# Shaping a nanobody against a bacterial TUDOR domain protein

The target is a bacterial protein known as hypervirulence associated protein TUDOR domain-containing protein. Its site spans several strands and adjoining loops, combining tryptophans and aliphatic side chains with a spread of acidic residues.

Target sequence: MQNRTMSYEIHIGDSVEWDWGNGTASGKVTERFTSKVSRTLDGTEVTRNATDDEPAYLVEQEDGSEVLKSASELRSA

Starting nanobody: EVQLVESGGGVVQPGGSLRLSCAASGFTFSDYRLYWYRQAAGIERELIASINVDGRPYYVDSVKGRFTISRDNSENTMYLQMNSLRAEDTGLYYCAAKPARYPGSPGSAIDYWGQGTLVTVSS

The predicted pose of the binder on its target:
């Protein structure tokens, strides 16, 4: 039984938000992954165990910085 | 103590090329994200390109395919190769730096700014 509060609404090119510390960050989706993925982002290795049911996304911020986030960590902006 | 010094600006005709340099001192260059901003008269300073500590570039849409950002950590220098220049590229070009220690944080405040180098594109 699926939780109706989460969905696969996120597409490449979408604007998304995520929590950062006590605030919010945002960016645009550039890649989508449905299997385990690791990236070194500005010297930090980040891994997500993506699946078809919970993909991971590479997201680019307005200054060109990147994050790697699972679908459940993101909100549509 | 921290200095960012831009050079390579000048007057060029439309369709021409320029290569800007940003020489850095007073900080560990390889630990910083680096940025090129430009400011045309009467307009706010705008980001045009950035480069991560890993050398991955980013460009705003208006310069993609025409400009190339690069860095040489052994020379503490960042470059901007500007090709196919247009009149709207005229402006004061600034280099800027922000430490990489906050991955995933909101894009925001620049720690250090250069004084700028003027690029004029006119026939």
């Amino acid at each position: 039984m699926q939780n109706r509060t989460m969905s696969y609404e996120i597409h490449i090119g979408d604007s998304v938000e995520w929590d950062w510390g006590n605030g919010t960050a945002s960016g645009k989706v550039t890649e989508r992954f449905t299997s385990k993925v690791s990236r070194t982002l500005d010297g930090t290795e980040v891994t997500r165990n993506a699946t078809d049911d919970e993909p991971a996304y590479l997201v680019e911020q307005e200054d060109g910085s990147e994050v790697l986030k699972s679908a459940s960590e993101l909100r549509s902006a | 103590e921290v200095q960012l010094v831009e050079s390579g600006g000048g007057v060029v005709q439309p369709g021409g090329s320029l290569r800007l340099s940003c020489a850095a001192s007073g900080f560990t260059f390889s630990d910083y994200r680096l940025y090129w901003y430009r400011q045309a008269a009467g307009i706010e300073r705008e980001l045009i390109a950035s480069i991560n500590v890993d050398g991955r570039p980013y460009y705003v849409d208006s310069v993609k395919g025409r400009f190339t950002i690069s860095r040489d950590n052994s020379e503490n220098t960042m470059y901007l190769q500007m090709n196919s220049l247009r009149a709207e590229d005229t402006g004061l070009y600034y280099c800027a730096a922000k430490p990489a220690r906050y991955p995933g944080s909101p894009g925001s405040a620049i720690d250090y700014w250069g004084q700028g180098t003027l690029v004029t594109v006119s026939s």

Every binding outcome here, like every structure, comes from computation rather than measurement. Numbering runs sequentially along each chain and follows no antibody scheme.

At the start, the binder's Arg33 and Val53 meet target Asp42, while its Tyr35, Leu47, Ser50 and Tyr58 gather around target Asp63. CDR3 lies against target Trp20. Each mutant is made from, and compared with, the best design so far, called the incumbent.

## Around Asp42 and Trp20 on the target

In the binder's CDR1, Arg33 to Tyr lowers predicted affinity. Arginine forms a salt bridge with target Asp42 and a hydrogen bond with target Ser65. The mutant cannot be placed reliably on the target, so its contacts are unknown, but losing a positive charge beside an aspartate is a plausible cause.

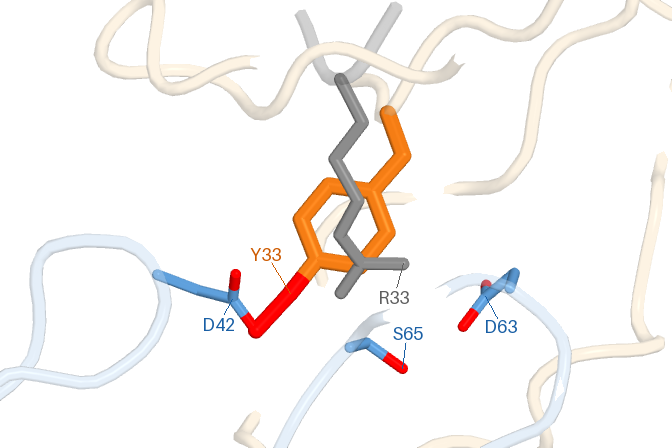
Arg33 to Tyr beside target Asp42, Asp63 and Ser65, with the old side chain gray, the new one orange and target residues blue. Throughout, dashed lines are the polar contacts of just the one model drawn; only those that persist from model to model count as bonds in the text.

In CDR3, Pro103 to Ile raises predicted affinity, and this mutant becomes the incumbent. Proline only grazes target Trp20, Leu41 and Thr44. Isoleucine rests against target Leu41, Asp42 and Glu66, and its backbone hydrogen-bonds to Trp20. A longer hydrophobic side chain and a backbone freed from proline's ring probably outweigh the loss of binder Arg56's salt bridge to target Glu60.

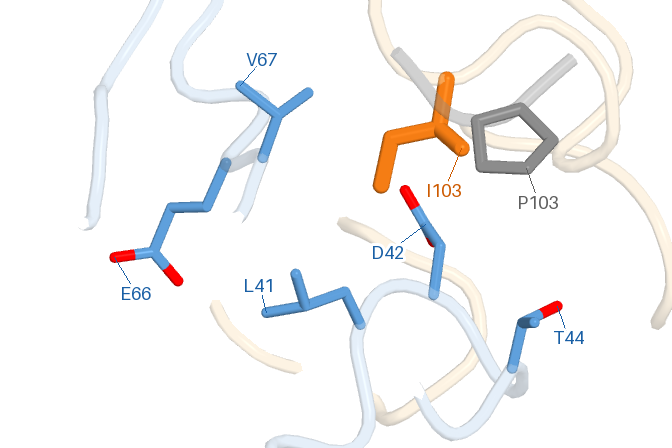
Pro103 to Ile among target Leu41, Asp42, Thr44, Glu66 and Val67.

Further along CDR3, Ser105 to Lys makes binding less likely, by the model. Lysine still lies against target Trp20 but lacks serine's backbone hydrogen bond to target Gln61. Binder Ile103 trades its Trp20 bond and Leu41 contact for a contact with target Ser65, and binder Arg33 loses its bond to that serine. The long side chain may be shifting the loop.

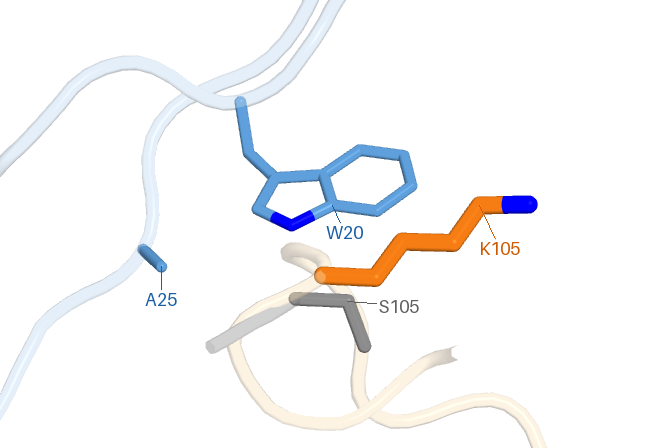
Ser105 to Lys next to target Trp20 and Ala25.

With Arg33 to His in CDR1, predicted affinity falls. In the incumbent, arginine pairs with target Asp42 and hydrogen-bonds to target Ser65 and the backbone of Asp63 and Gly64. Histidine, shorter and mostly neutral, reaches only Asp42, with a hydrogen bond replacing the salt bridge. Binder Val53 also loses its backbone bond there. Both reach and charge appear to matter at position 33.

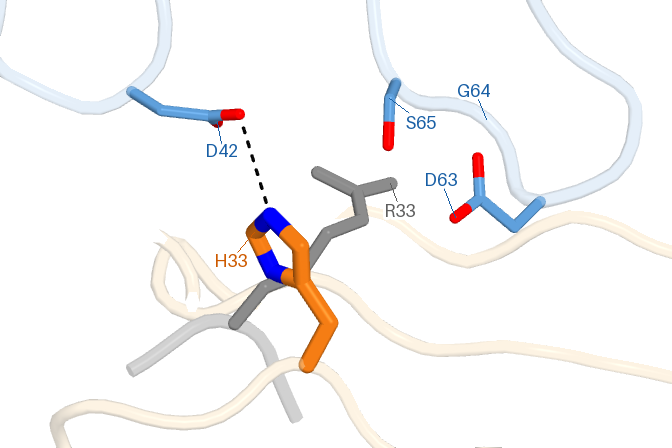
Arg33 to His with target Asp42, Asp63, Gly64 and Ser65.

Ser105 to Ile, back in CDR3, reduces predicted affinity. Contact with target Trp20 survives, the backbone bond to target Gln61 goes, and binder Ile103 and Arg33 rearrange just as they do with lysine. That a hydrophobic residue mimics a charged one points to bulk as the problem.

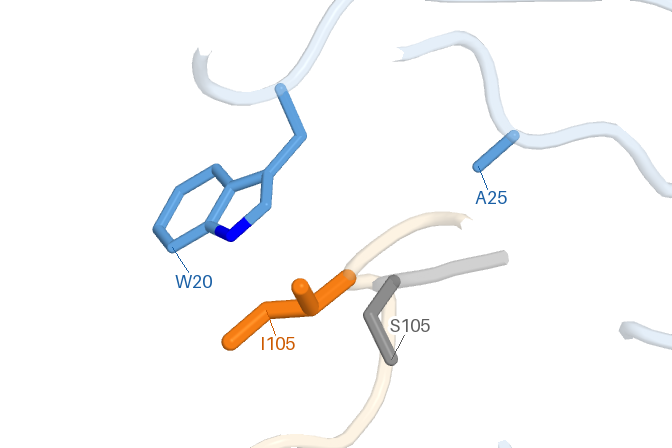
Ser105 to Ile beside target Trp20 and Ala25.

Changing Ser105 to Thr also leaves the nanobody less likely to bind, by the model. Threonine stays against target Trp20 and spares binder Ile103's contacts, yet the bond to target Gln61 disappears, as does binder Arg33's bond to target Ser65. Since threonine retains a hydroxyl, even one extra methyl group seems hard to accommodate.

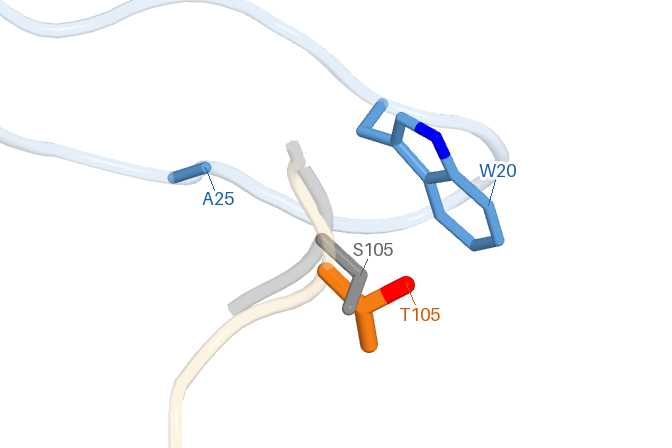
Ser105 to Thr near target Trp20 and Ala25.

## The target's acidic loops and their neighbors

Predicted affinity rises with Asn52 to Ser in CDR2, and the change is carried forward. Asparagine presses on target Asp42, whereas serine hardly reaches it. Binder Arg33 now settles against Asp42, and binder Asp54 hydrogen-bonds to that residue's backbone. A smaller side chain may let its neighbors approach, though the contacts are mixed: Arg33 loses bonds to target Asp63 and Ser65, and binder Ile103 loses its bond to target Trp20.

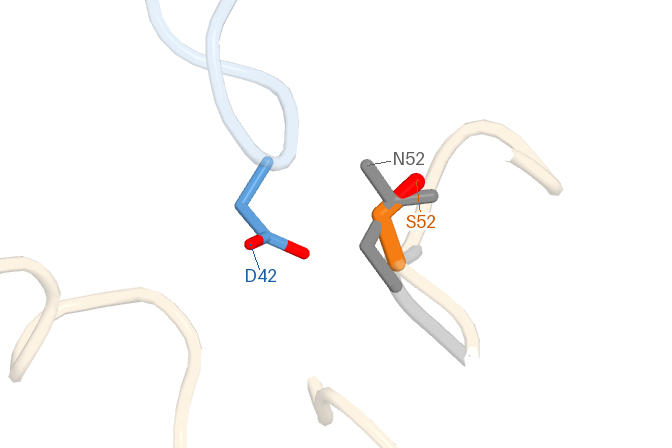
Asn52 to Ser alongside target Asp42.

At the base of CDR3, Lys98 to Val lowers predicted affinity. Lysine makes a salt bridge with target Asp63, while the short, uncharged valine finds no lasting contact. Hydrogen bonds from binder Asp54 to target Asp42 and from binder Ser105 to target Gln61 also vanish. Like Asp42, Asp63 seems to favor a positive partner.

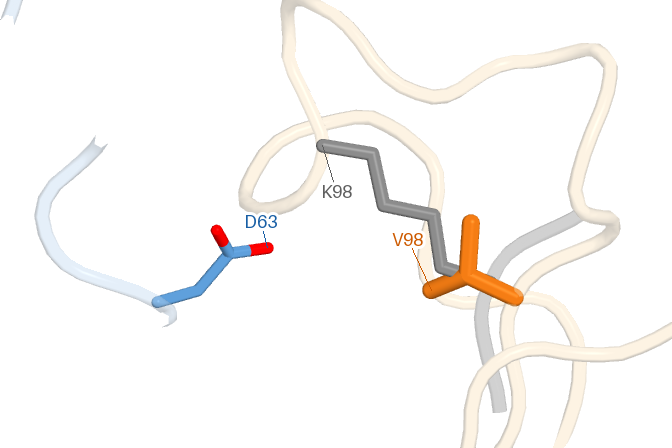
Lys98 to Val with target Asp63.

The next mutant combines Val53 to Tyr and Tyr58 to Arg in CDR2 with Pro106 to Ile in CDR3, and predicted affinity falls sharply. In the incumbent, Val53 holds target Asp42, Tyr58 covers target Glu60 and Glu62 through Gly64, and Pro106 sits on target Trp20, Thr24 and Ala25. The mutant has no dependable modelled arrangement, and the blame cannot be pinned on any one change.

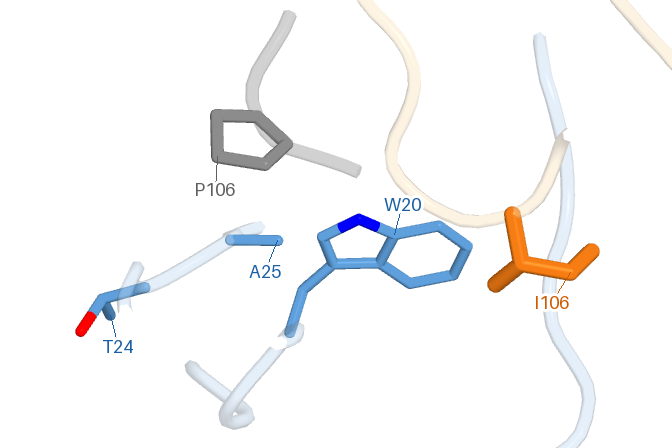
Pro106 to Ile near target Trp20, Thr24 and Ala25, with the mutant laid onto the earlier design's pose.

Val53 to Ala leaves predicted affinity about level, so the incumbent stays. Alanine preserves both the packing and the backbone hydrogen bond with target Asp42, suggesting that valine's branches contribute little. Elsewhere, binder Arg56 gains a bond to the backbone of target Thr40, while binder Asp54 brings its negative charge close to Asp42. Those effects may offset each other.

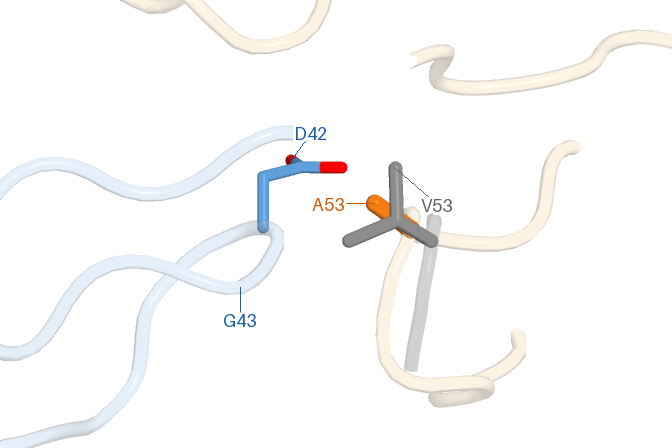
Val53 to Ala beside target Asp42 and Gly43.

## CDR3 at the tryptophans, CDR2 at the glutamates

Making Ala100 to Gly, Tyr102 to Leu and Ser105 to Ala together in CDR3 has little effect on predicted affinity, and the mutant is set aside. Position 100 still just skims target Asp42, and leucine gives up tyrosine's contact with target Trp20. Ala105 stays on Trp20 without the bond to target Gln61. The combination is tolerated, though individual gains and losses could be cancelling.

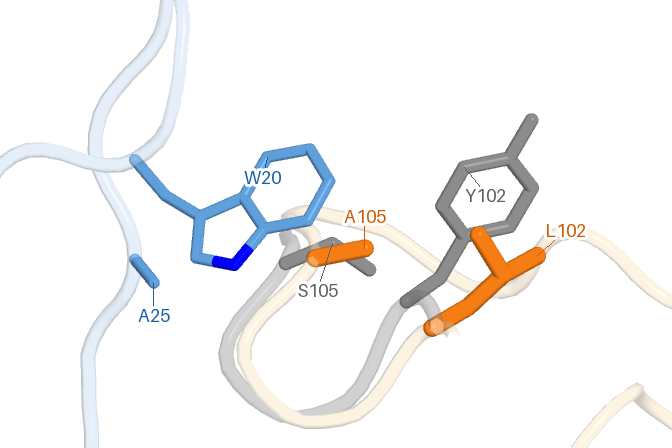
Ser105 to Ala and Tyr102 to Leu with target Trp20 and Ala25.

After Arg56 to Asn in CDR2, the nanobody is about as likely to bind, by the model, and arginine stays. Its salt bridge to target Glu66 is lost in the mutant, and asparagine supplies no stable replacement. Salt bridges evidently differ in worth; this one may barely repay the cost of taking two charges away from water.

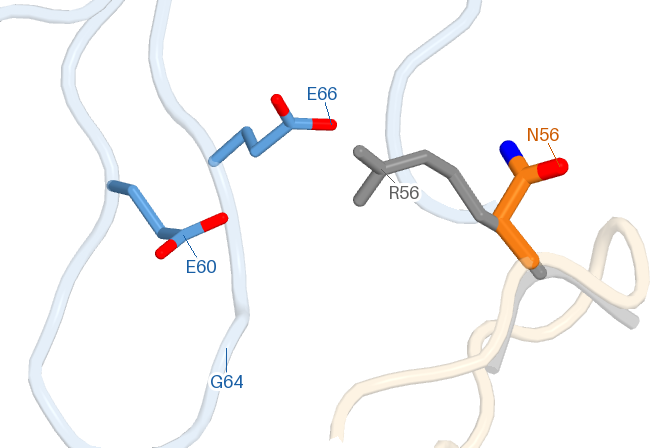
Arg56 to Asn near target Glu60, Gly64 and Glu66.

On its own, Tyr102 to Leu keeps predicted affinity roughly steady and is not adopted. Tyrosine leans on target Trp20, whereas leucine only brushes it. Pairing these two aromatic residues appears to add little.

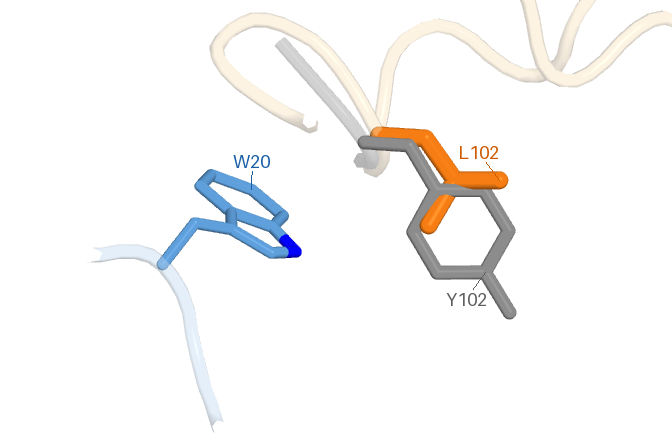
Tyr102 to Leu next to target Trp20.

Gly104 to Pro, in the middle of CDR3, brings predicted affinity down. Glycine's backbone hydrogen-bonds to target Trp18, while proline makes only glancing contact with target Gln61. Binder Tyr102 picks up target Leu41, Thr44 and Val46, but binder Arg33, Asp54 and Ile103 each lose an interaction with target Asp42. Proline has no amide hydrogen and restricts the backbone, so it probably reshapes the loop.

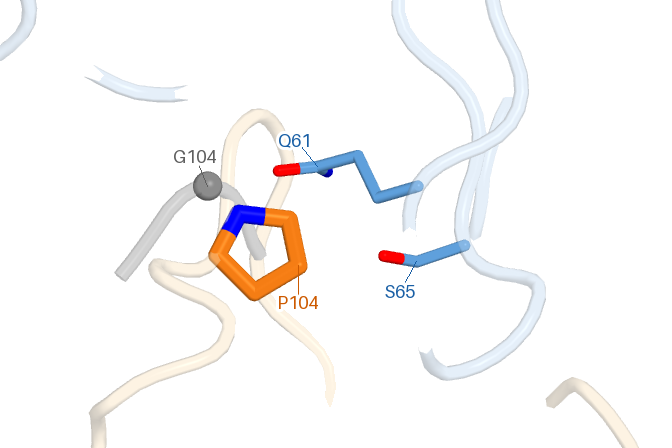
Gly104 to Pro near target Gln61 and Ser65, with the old binder laid onto the new pose.

By the model, Ala100 to Tyr in CDR3 makes binding less likely. Alanine scarcely meets target Asp42, and the much larger ring manages only faint contact with Asp42 and Thr44. Meanwhile binder Arg33 stops packing against Asp42. The added bulk may disturb the arginine without offering anything in return.

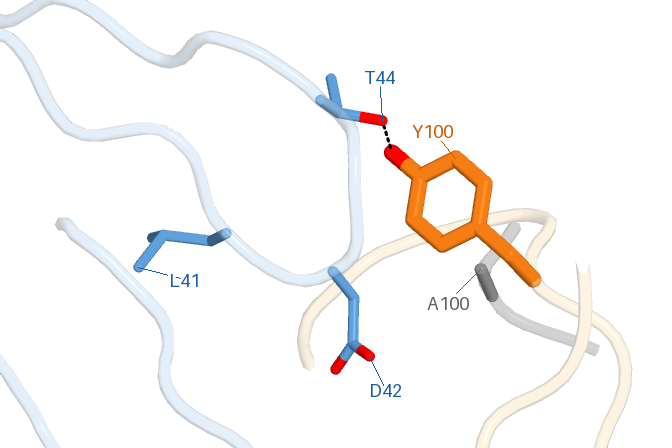
Ala100 to Tyr beside target Leu41, Asp42 and Thr44.

When Ser52 to Ile in CDR2 joins Tyr102 to Phe and Ser105 to Tyr in CDR3, predicted affinity drops steeply. Beforehand, Ser52 sits at the fringe of target Asp42, the other two lie on target Trp20, and Ser105 bonds to target Gln61. The new complex is too uncertain to read contacts from. Earlier mutants make crowding at 105, and perhaps 52, a reasonable suspicion, but these changes are not tested separately.

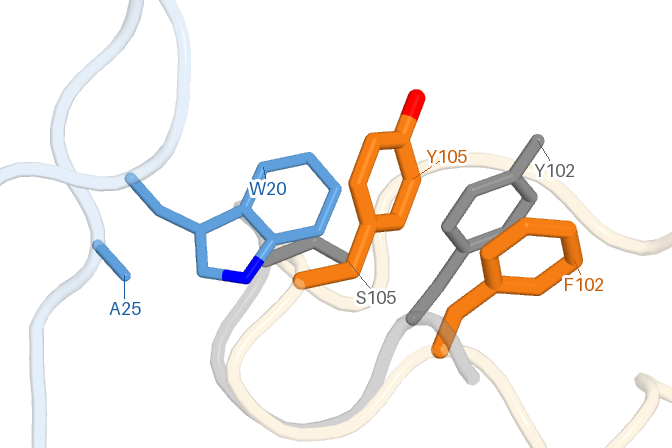
Ser105 to Tyr and Tyr102 to Phe with target Trp20 and Ala25.

Arg56 to Tyr in CDR2 leaves predicted affinity essentially unchanged, and the incumbent stands. Tyrosine makes no persistent contact in place of the salt bridge to target Glu66. A large aromatic residue and a small polar one fare alike, strengthening the inference that this bridge is dispensable.

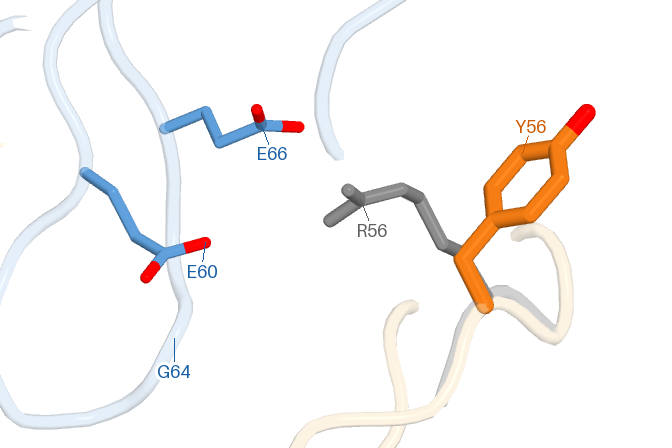
Arg56 to Tyr near target Glu60, Gly64 and Glu66.

With Tyr58 to Phe in CDR2, plus Ser105 to Ala and Gly107 to Ala in CDR3, predicted affinity rises, and all three changes are kept. Phenylalanine loses tyrosine's contact with target Glu60 and its bond to the Glu62 backbone, but still covers Glu62, Asp63 and Gly64. Ala105 retains the contact with target Trp20 and, this time, the backbone bond to Gln61. Ala107 nestles against target Glu62 and Asp63, where glycine has no regular contact.

Binder Ile103 also regains its bond to target Trp20 and its packing against Leu41. Binder Arg33 switches its bond from the backbone of target Gly64 to that of Asp63, and binder Asp54 lets go of target Asp42 and Gly43. The new methyl at 107 may fill a gap, but the credit belongs to the group.

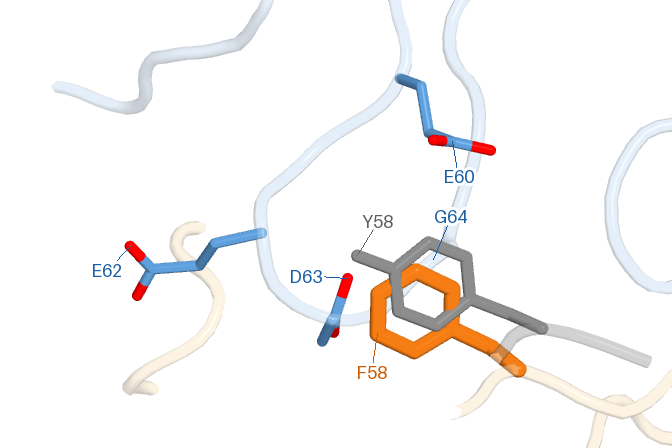
Tyr58 to Phe with target Glu60, Glu62, Asp63 and Gly64.

## The whole interface

The best design overall carries Asn52 to Ser, Tyr58 to Phe, Pro103 to Ile, Ser105 to Ala and Gly107 to Ala. Its predicted affinity is far above the start's, and its interface is modelled with confidence.

Final nanobody: EVQLVESGGGVVQPGGSLRLSCAASGFTFSDYRLYWYRQAAGIERELIASISVDGRPFYVDSVKGRFTISRDNSENTMYLQMNSLRAEDTGLYYCAAKPARYIGAPASAIDYWGQGTLVTVSS

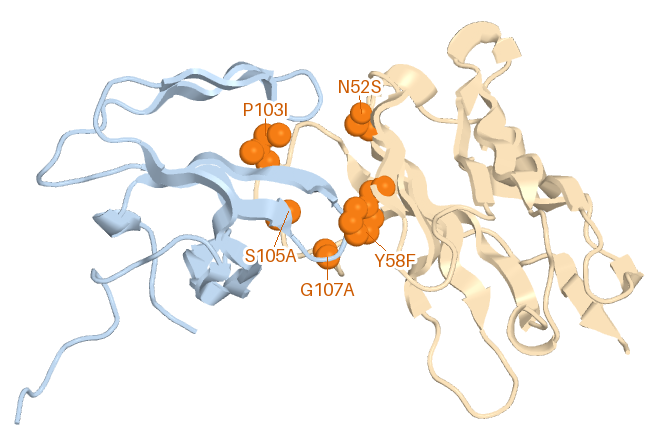
The whole final complex, with the target pale blue, the binder pale orange and side chains that differ from the start as orange spheres.

The predictions favor long, positive side chains opposite the target's loop aspartates: binder Arg33 for Asp42 and Lys98 for Asp63. The binder's Tyr35, Leu47 and Ser50 also surround Asp63, though they are never varied, along with an aromatic ring at 58 and alanine at 107. Beside Asp42, serine is preferred to asparagine at 52, and either valine or alanine serves at 53.

In CDR3, the predictions favor isoleucine at 103, against target Leu41, Thr44 and Val67, followed by compact residues along the target's tryptophans: glycine at 104, serine or alanine at 105, and the retained proline at 106. Binder positions 56 and 102 look more forgiving. The changes to avoid, by the model, are removing the charge at 33 or 98, putting proline at 104, and adding bulk at 100 or 105.